# Minibinder variants against a Leptospira Sce7726 family protein

The target was a Sce7726 family protein from Leptospira, possibly a single domain of it.

Target sequence: MVLNDANIRPKLKSYLNTKFKSNLKIVEELSIHNGNAIADLVSIDKSLHCYEIKGETDNISRISIQGPFYDSTFSYLTLVTTNKHLKNAIKKTPPHWGIIEVLKIKGKIKFTHHRKAKLNLDIKIEKALLTLWKLELQNIYKGLYKKTPKKNLNRLQLIDLICKKATVNRLKNLIAISLFNRQFFR

Starting binder, 70 residues: PKFDALKIFNAYISIIGTEEAEDEGERKGKRKEALKINRDVLKNLEEMPDNPTAKFSATVIRDAIAELEQ

Folding the sequences together gives this model.
């Protein structure tokens, strides 16, 4: 069995659900940064944790291109990869990224934490809010301003106004609440 | 009881309102009201133990109440 995304992803989802035993919601293929990046797995609780999968045959070097988009959006980030890529994973990811090593032991997939994820201090809340649909942003605006936003406001204009009325930490929580309640079509 | 995502969202917003208070009297009043709203919402959510969205929402509201009580 090749340690590729198709074989790793279902086991990673099961592992995360078992390990945390909380009311995590796990979503796949989350479009972020206005469509400039798609996150493989995102766990949603009070905050967002992105898990990016780089399997045995994947090109690990692409993480240098993808990483800044993920860093703009997620409170925690973890690269999930194989032993082949481990040295490059350590070298090519910021220190605050977690690293989970995927192992095949006695025919079974196992996960070992090589580096624990730390809180991402590089988040750009304006960019993180681009994860939300216009309707979700309008609902946040309505709650914060106690009035219906003008129909002609676009997502960037809504985000700018929202950021004036709440702290970064409160907005992170509103993003998580919005995404947890979102209907994801797959 | 039925799940109401907008009610949960608005309960969390009331906590943000405590941070916007301009003096301590207003803040204390807003904190009291936010606790009342969030406790009522939490009670409703806890009556739906088999609903995964209610369980997540209860966790968020519980944490928010704990923050206000500190």
């Amino acid at each position: 069995m090749v340690l590729n995304d198709a074989n790793i992803r279902p086991k990673l989802k099961s592992y995360l659900n078992t390990k945390f035993k909380s009311n995590l919601k796990i979503v796949e293929e989350l479009s972020i940064h206005n469509g400039n990046a798609i996150a493989d797995l995102v766990s949603i609780d009070k905050s967002l944790h992105c898990y990016e999968i780089k399997g045995e045959t994947d090109n690990i070097s692409r993480i240098s291109i993808q990483g800044p988009f993920y860093d703009s959006t997620f409170s925690y980030l973890t690269l999930v990869t194989t032993n082949k890529h481990l040295k490059n994973a350590i070298k090519k990811t910021p220190p605050h990224w977690g690293i989970i090593e995927v192992l095949k032991i006695k025919g079974k997939i196992k996960f070992t934490h090589h580096r624990k994820a730390k809180l991402n201090l590089d988040i750009k809340i304006e960019k993180a809010l681009l994860t939300l649909w216009k309707l979700e942003l309008q609902n946040i605006y309505k709650g914060l301003y106690k009035k219906t936003p003008k129909k002609n406001l676009n997502r960037l204009q809504l985000i700018d106004l929202i950021c004036k009325k709440a702290t970064v930490n409160r907005l992170k929580n509103l993003i998580a609440i919005s995404l947890f309640n979102r209907q994801f079509f797959r | 009881p039925k799940f109401d995502a907008l009610k949960i969202f608005n309960a969390y917003i009331s906590i943000i309102g405590t941070e916007e208070a301009e003096d301590e009297g207003e803040r204390k009043g807003k904190r009291k009201e936010a606790l009342k709203i969030n406790r009522d919402v939490l009670k409703n959510l806890e009556e739906m133990p088999d609903n995964p969205t209610a369980k997540f929402s209860a966790t968020v509201i519980r944490d928010a109440i704990a923050e206000l009580e500190q």

The site was mostly helical. Binder helix 1 lay against target Ile140, Leu144, Arg170 and Leu174, while helix 3 faced target Ile177, Phe180 and the loop carrying Asp45 and Lys46. All structures and outcomes here were predicted computationally and were not tested in experiments. Each round applied its changes to the running best binder.

## Helix 1 and the Phe180 patch

Round 1, E19D+F56R, ranked far lower than the start. Binder Glu19 in helix 1 had formed a salt bridge with target Arg170, and Phe56 in helix 3 had rested on target Ile44, Asp45 and Phe180. With a shorter acid and a charge replacing the ring, the binder could not be placed reliably.

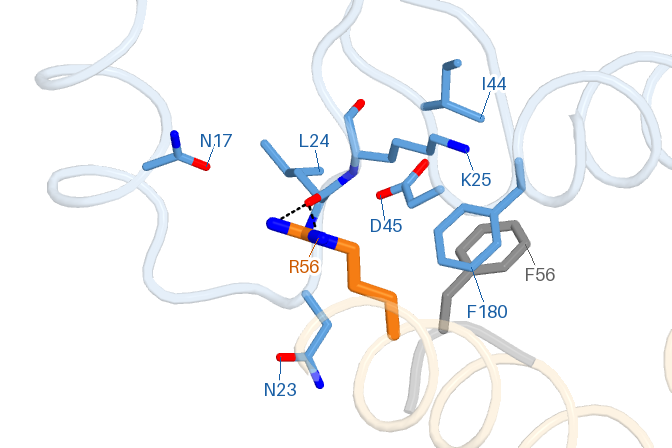
F56R near target Ile44, Asp45 and Phe180, with the old side chain gray, the new one orange and target residues blue. Dashes in these pictures mark polar contacts in a single prediction; only those that persist from model to model count as bonds in the text.

In round 2, E19W alone was predicted to destabilize the complex greatly. Tryptophan is bulky and cannot keep the salt bridge to target Arg170, which may explain why no dependable binding mode emerged.

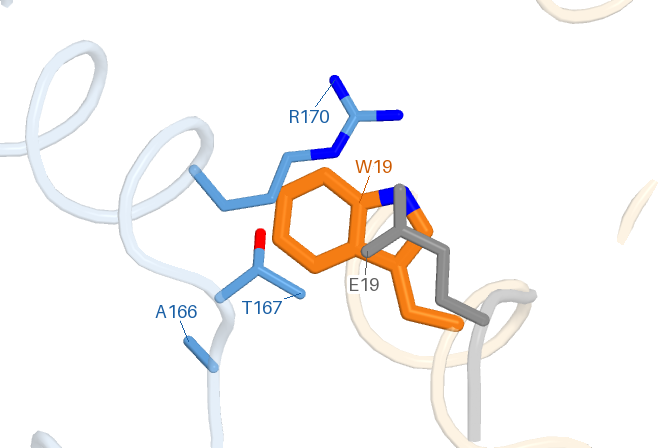
E19W laid onto the earlier design's pose, near target Ala166, Thr167 and Arg170.

Round 3 tried T53H, which was expected to be a much stronger binder and became the running best. In helix 3, threonine had touched only target Phe180. Histidine also reached target Phe184 and hydrogen-bonded to Asn181 and the Phe180 backbone, its polar ring apparently suiting this partly aromatic, partly polar patch. Binder Ala5 and Phe9 gained contact with target Phe185.

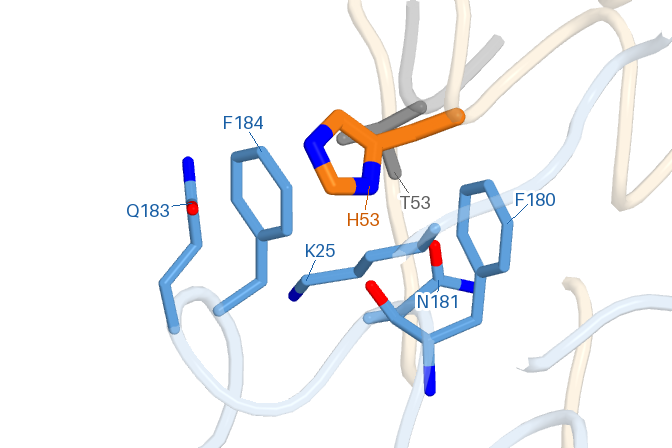
T53H beside target Phe180, Asn181 and Phe184.

F9D+E19R, in round 4, was far inferior by the score and gave no trustworthy pose. Binder Phe9 in helix 1 had nestled among target Asn139, Ile140, Leu174 and Phe185. Aspartate would bury a charge there, while binder Arg19 could repel target Arg170. Either might account for the loss.

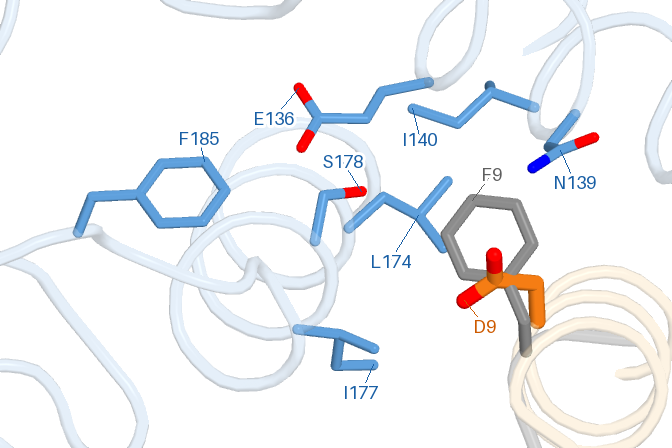
F9D among target Ile140, Leu174 and Phe185.

Round 5 combined E19M+F56Y and was expected to hurt badly. Methionine removed the charge paired with target Arg170, and tyrosine added a hydroxyl to a ring that had sat against target Asp45, Ala176, Ile177 and Phe180. The binder's placement was too uncertain to reveal new contacts.

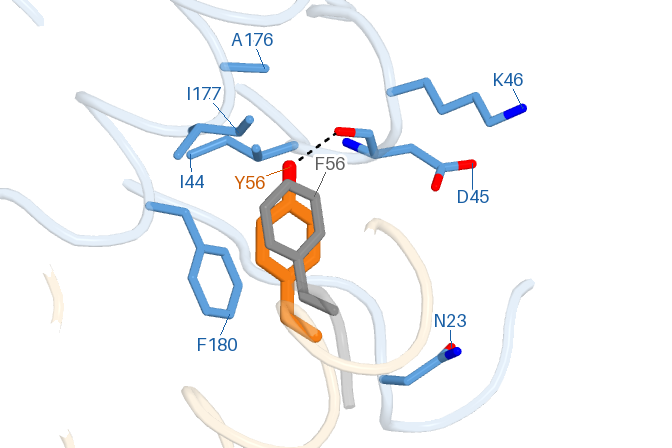
F56Y near target Asp45, Ile177 and Phe180.

With H53F+S57Y, round 6 ranked far lower. Binder Phe53 contacted target Leu24, Phe180, Gln183 and Phe184 but lacked histidine's hydrogen bonds. A turn along helix 3, Tyr57 kept serine's bond to target Asn181 and touched Phe180. The extra packing seemingly could not offset the lost bonds and lost contact with target Phe185.

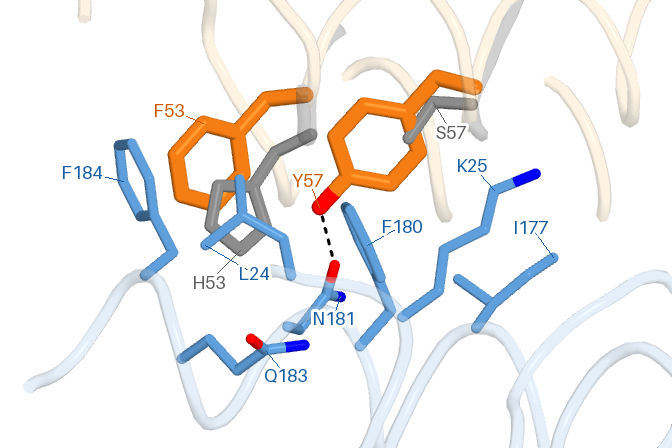
H53F+S57Y beside target Leu24, Phe180, Asn181 and Phe184.

Round 7, F56M+S57A, was predicted to destabilize the complex severely. Binder Met56 held on to target Asp45 and Phe180 but no longer covered Ala176 and Ile177. Binder Ala57 lacked the hydroxyl that had bonded to target Asn181. Both losses plausibly contributed.

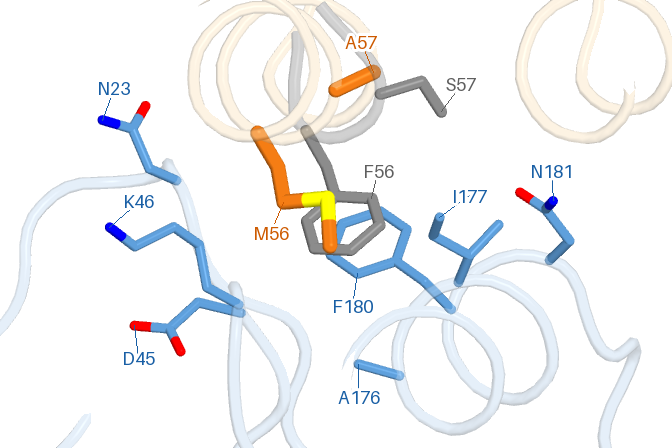
F56M+S57A near target Ala176, Ile177, Phe180 and Asn181.

## The surface around Leu144 and Leu174

In round 8, I15F+G17H was superior by the score, and both helix 1 changes joined T53H in the running best. Binder Phe15 leaned on target Arg170, which isoleucine had only grazed. Where glycine had made no lasting contact, binder His17 met target Leu144 and Lys146 and hydrogen-bonded to the Gly143 backbone. Either ring may have helped, although binder Tyr12 lost contact with target Arg170 and binder Lys30 came near the like charge of target Lys146.

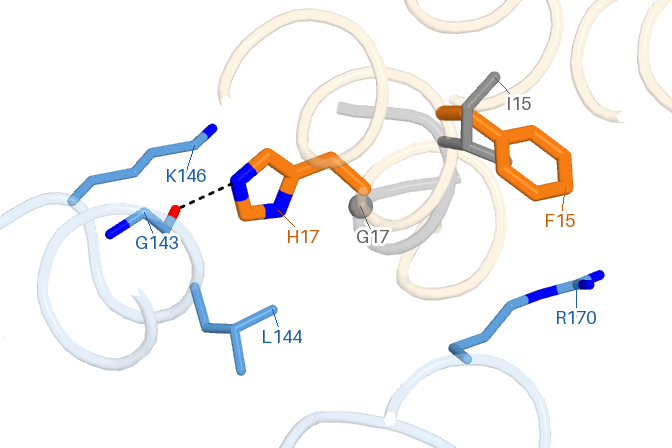
I15F+G17H beside target Gly143, Leu144, Lys146 and Arg170.

Round 9 introduced Y12Q+E67D, expected to make a much weaker binder. Tyr12 in helix 1 had hydrogen-bonded to target Asn173 and covered Leu174 and Ile177, while Glu67 in helix 3 had paired with target Arg170. No reliable arrangement was found, perhaps because glutamine lacks the ring's broad packing surface.

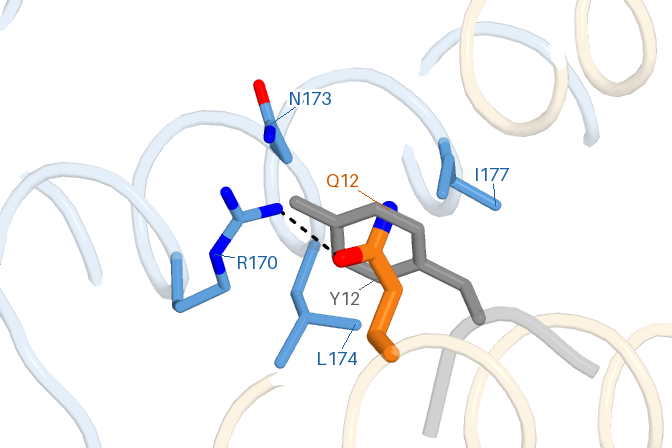
Y12Q near target Asn173, Leu174 and Ile177.

F9Y+F15N ranked lower in round 10. Binder Tyr9 retained phenylalanine's contacts, adding target Ile177 and a hydrogen bond to Ser178, whereas binder Asn15 scarcely reached target Arg170. Losing the ring at position 15 or burying a hydroxyl at position 9 may have outweighed the gains.

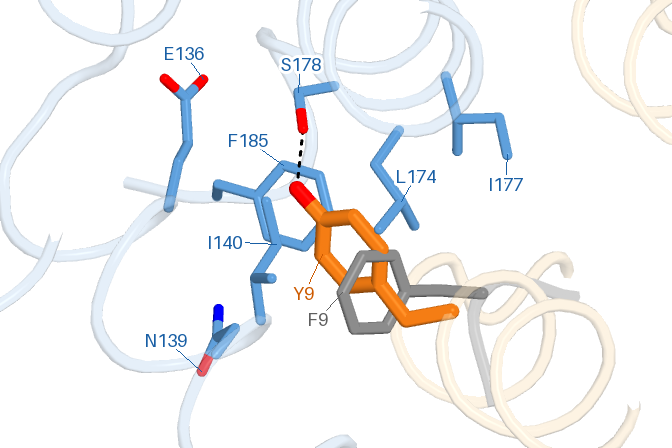
F9Y among target Ile140, Ile177, Ser178 and Phe185.

## Helix 3 and the salt bridges

Round 11 made the reversion H53T, which was far inferior by the score. Threonine again touched only target Phe180, giving up Phe184 and the hydrogen bonds, and binder Ala5 and Phe9 lost target Phe185. As in round 3, this isolated the contribution of binder His53.

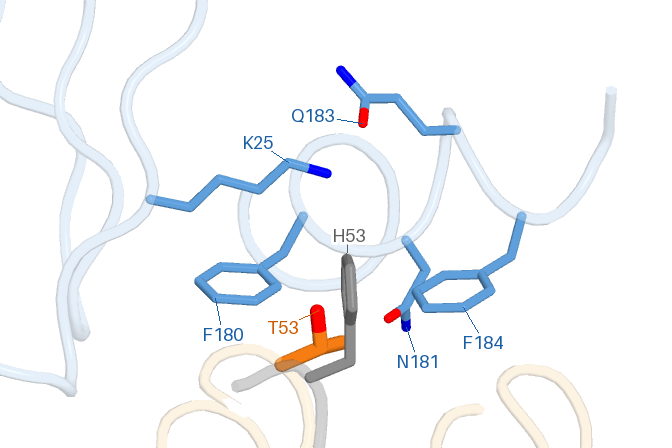
H53T beside target Phe180, Asn181 and Phe184.

In round 12, E20Y+F56M was expected to hurt greatly. Tyr20 in helix 1 traded a salt bridge with target Lys165 for simple packing. Binder Met56 again missed target Ala176 and Ile177, and hydrogen bonds from binder His53 and Ser57 were lost. The parallel with round 7 cast suspicion on F56M, though it was not tested alone.

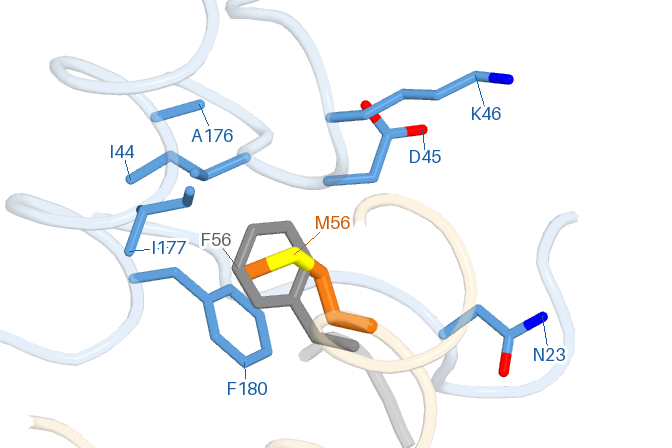
F56M near target Ala176, Ile177 and Phe180.

Round 13, D63E+E67D, ranked about level and was not kept. The two helix 3 acids preserved their salt bridges to target Lys46 and Arg170, respectively, so their length seemed to matter little. That pointed to Y12Q as the likelier cause of the drop in round 9.

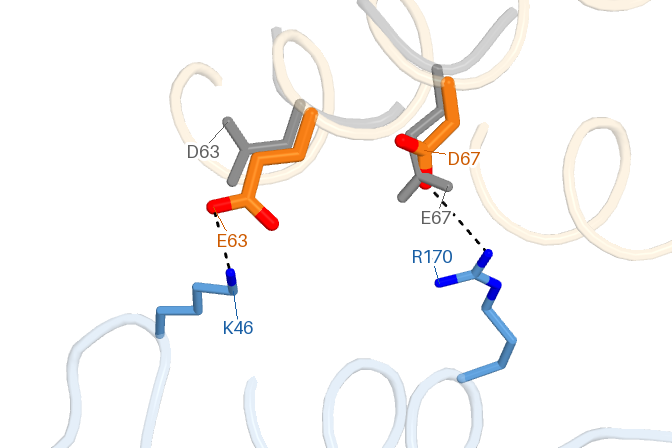
D63E+E67D with target Lys46 and Arg170.

## Helix 1 and the N-terminal loop

F3Y+I16R, in round 14, was predicted to destabilize the complex sharply and left the pose uncertain. Binder Phe3, in the loop, had touched target Asn181 and Phe184, and Ile16 in helix 1 had fitted against target Leu144, Arg170 and Leu174. Arginine probably suited that greasy spot beside a positive charge poorly, but the added hydroxyl at position 3 could not be ruled out.

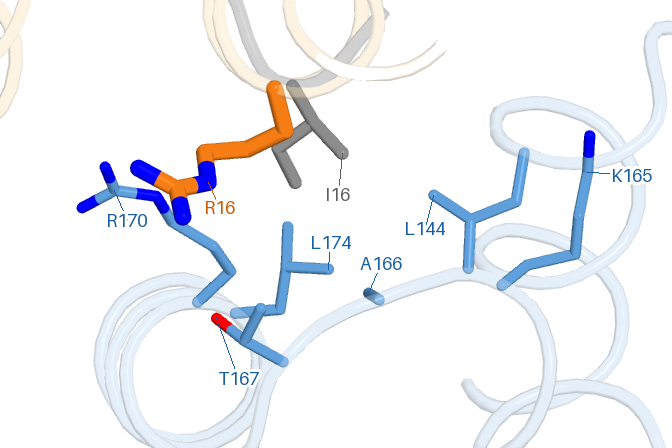
I16R laid onto the earlier design's pose, near target Leu144, Arg170 and Leu174.

Round 15 tried F9M+E20N, which was expected to help and became the running best. Binder Met9 kept target Asn139, Ile140 and Phe185 and exchanged Leu174 for Ile177 and Ser178. Binder Asn20 replaced the salt bridge to target Lys165 with a hydrogen bond to its backbone, and binder Leu6 gained target Asn139 and Phe185. Methionine's flexibility, the new bond or both may have improved the fit.

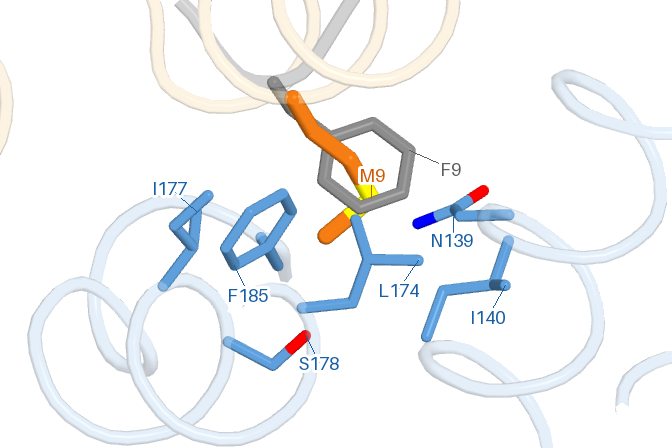
F9M among target Ile140, Leu174, Ile177 and Ser178.

In round 16, L6F+K55I left the ranking essentially unchanged and was set aside. Phe6 in helix 1 kept target Phe185 but lost Asn139. Ile55 in helix 3 still touched target Asn23, without the earlier backbone hydrogen bond. Both positions appeared tolerant, unless their effects cancelled.

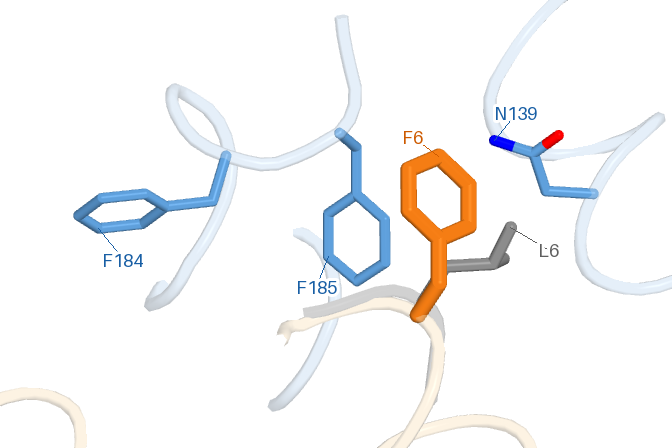
L6F near target Asn139, Phe184 and Phe185.

## The whole interface

The best design, from round 15, carried F9M+I15F+G17H+E20N+T53H and ranked far higher than the start.

Final sequence: PKFDALKIMNAYISFIHTENAEDEGERKGKRKEALKINRDVLKNLEEMPDNPHAKFSATVIRDAIAELEQ

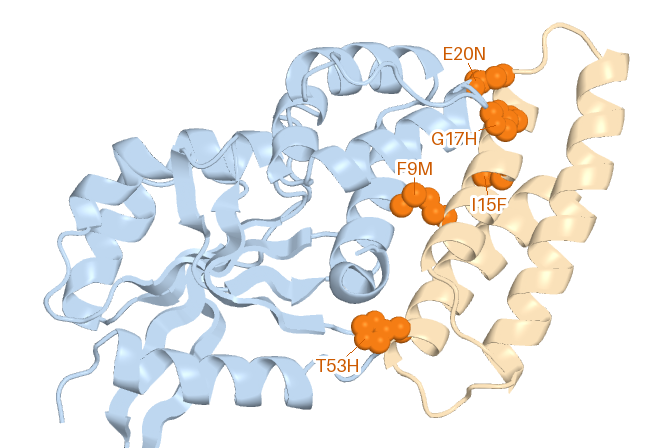
The final complex, with the target pale blue, the binder pale orange and side chains that differ from the start as orange spheres.

The predictions most clearly favored histidine at binder position 53, where it could both pack and hydrogen-bond around target Phe180. Evidence from paired changes supported phenylalanine at 56, over target Ala176 and Ile177, and serine at 57, bonded to target Asn181. Either acid appeared acceptable at 63 and 67.

On helix 1, the predictions favored a nonpolar residue at 9, tyrosine at 12 and isoleucine at 16 against the target's hydrophobic surface, with glutamate at 19 facing target Arg170. Binder Phe15 with His17, and Met9 with Asn20, were favored as pairs. The rankings argued against charges at 9, 16 or 56, against removing the rings at 12 or 56, and against replacing binder Glu19 or His53.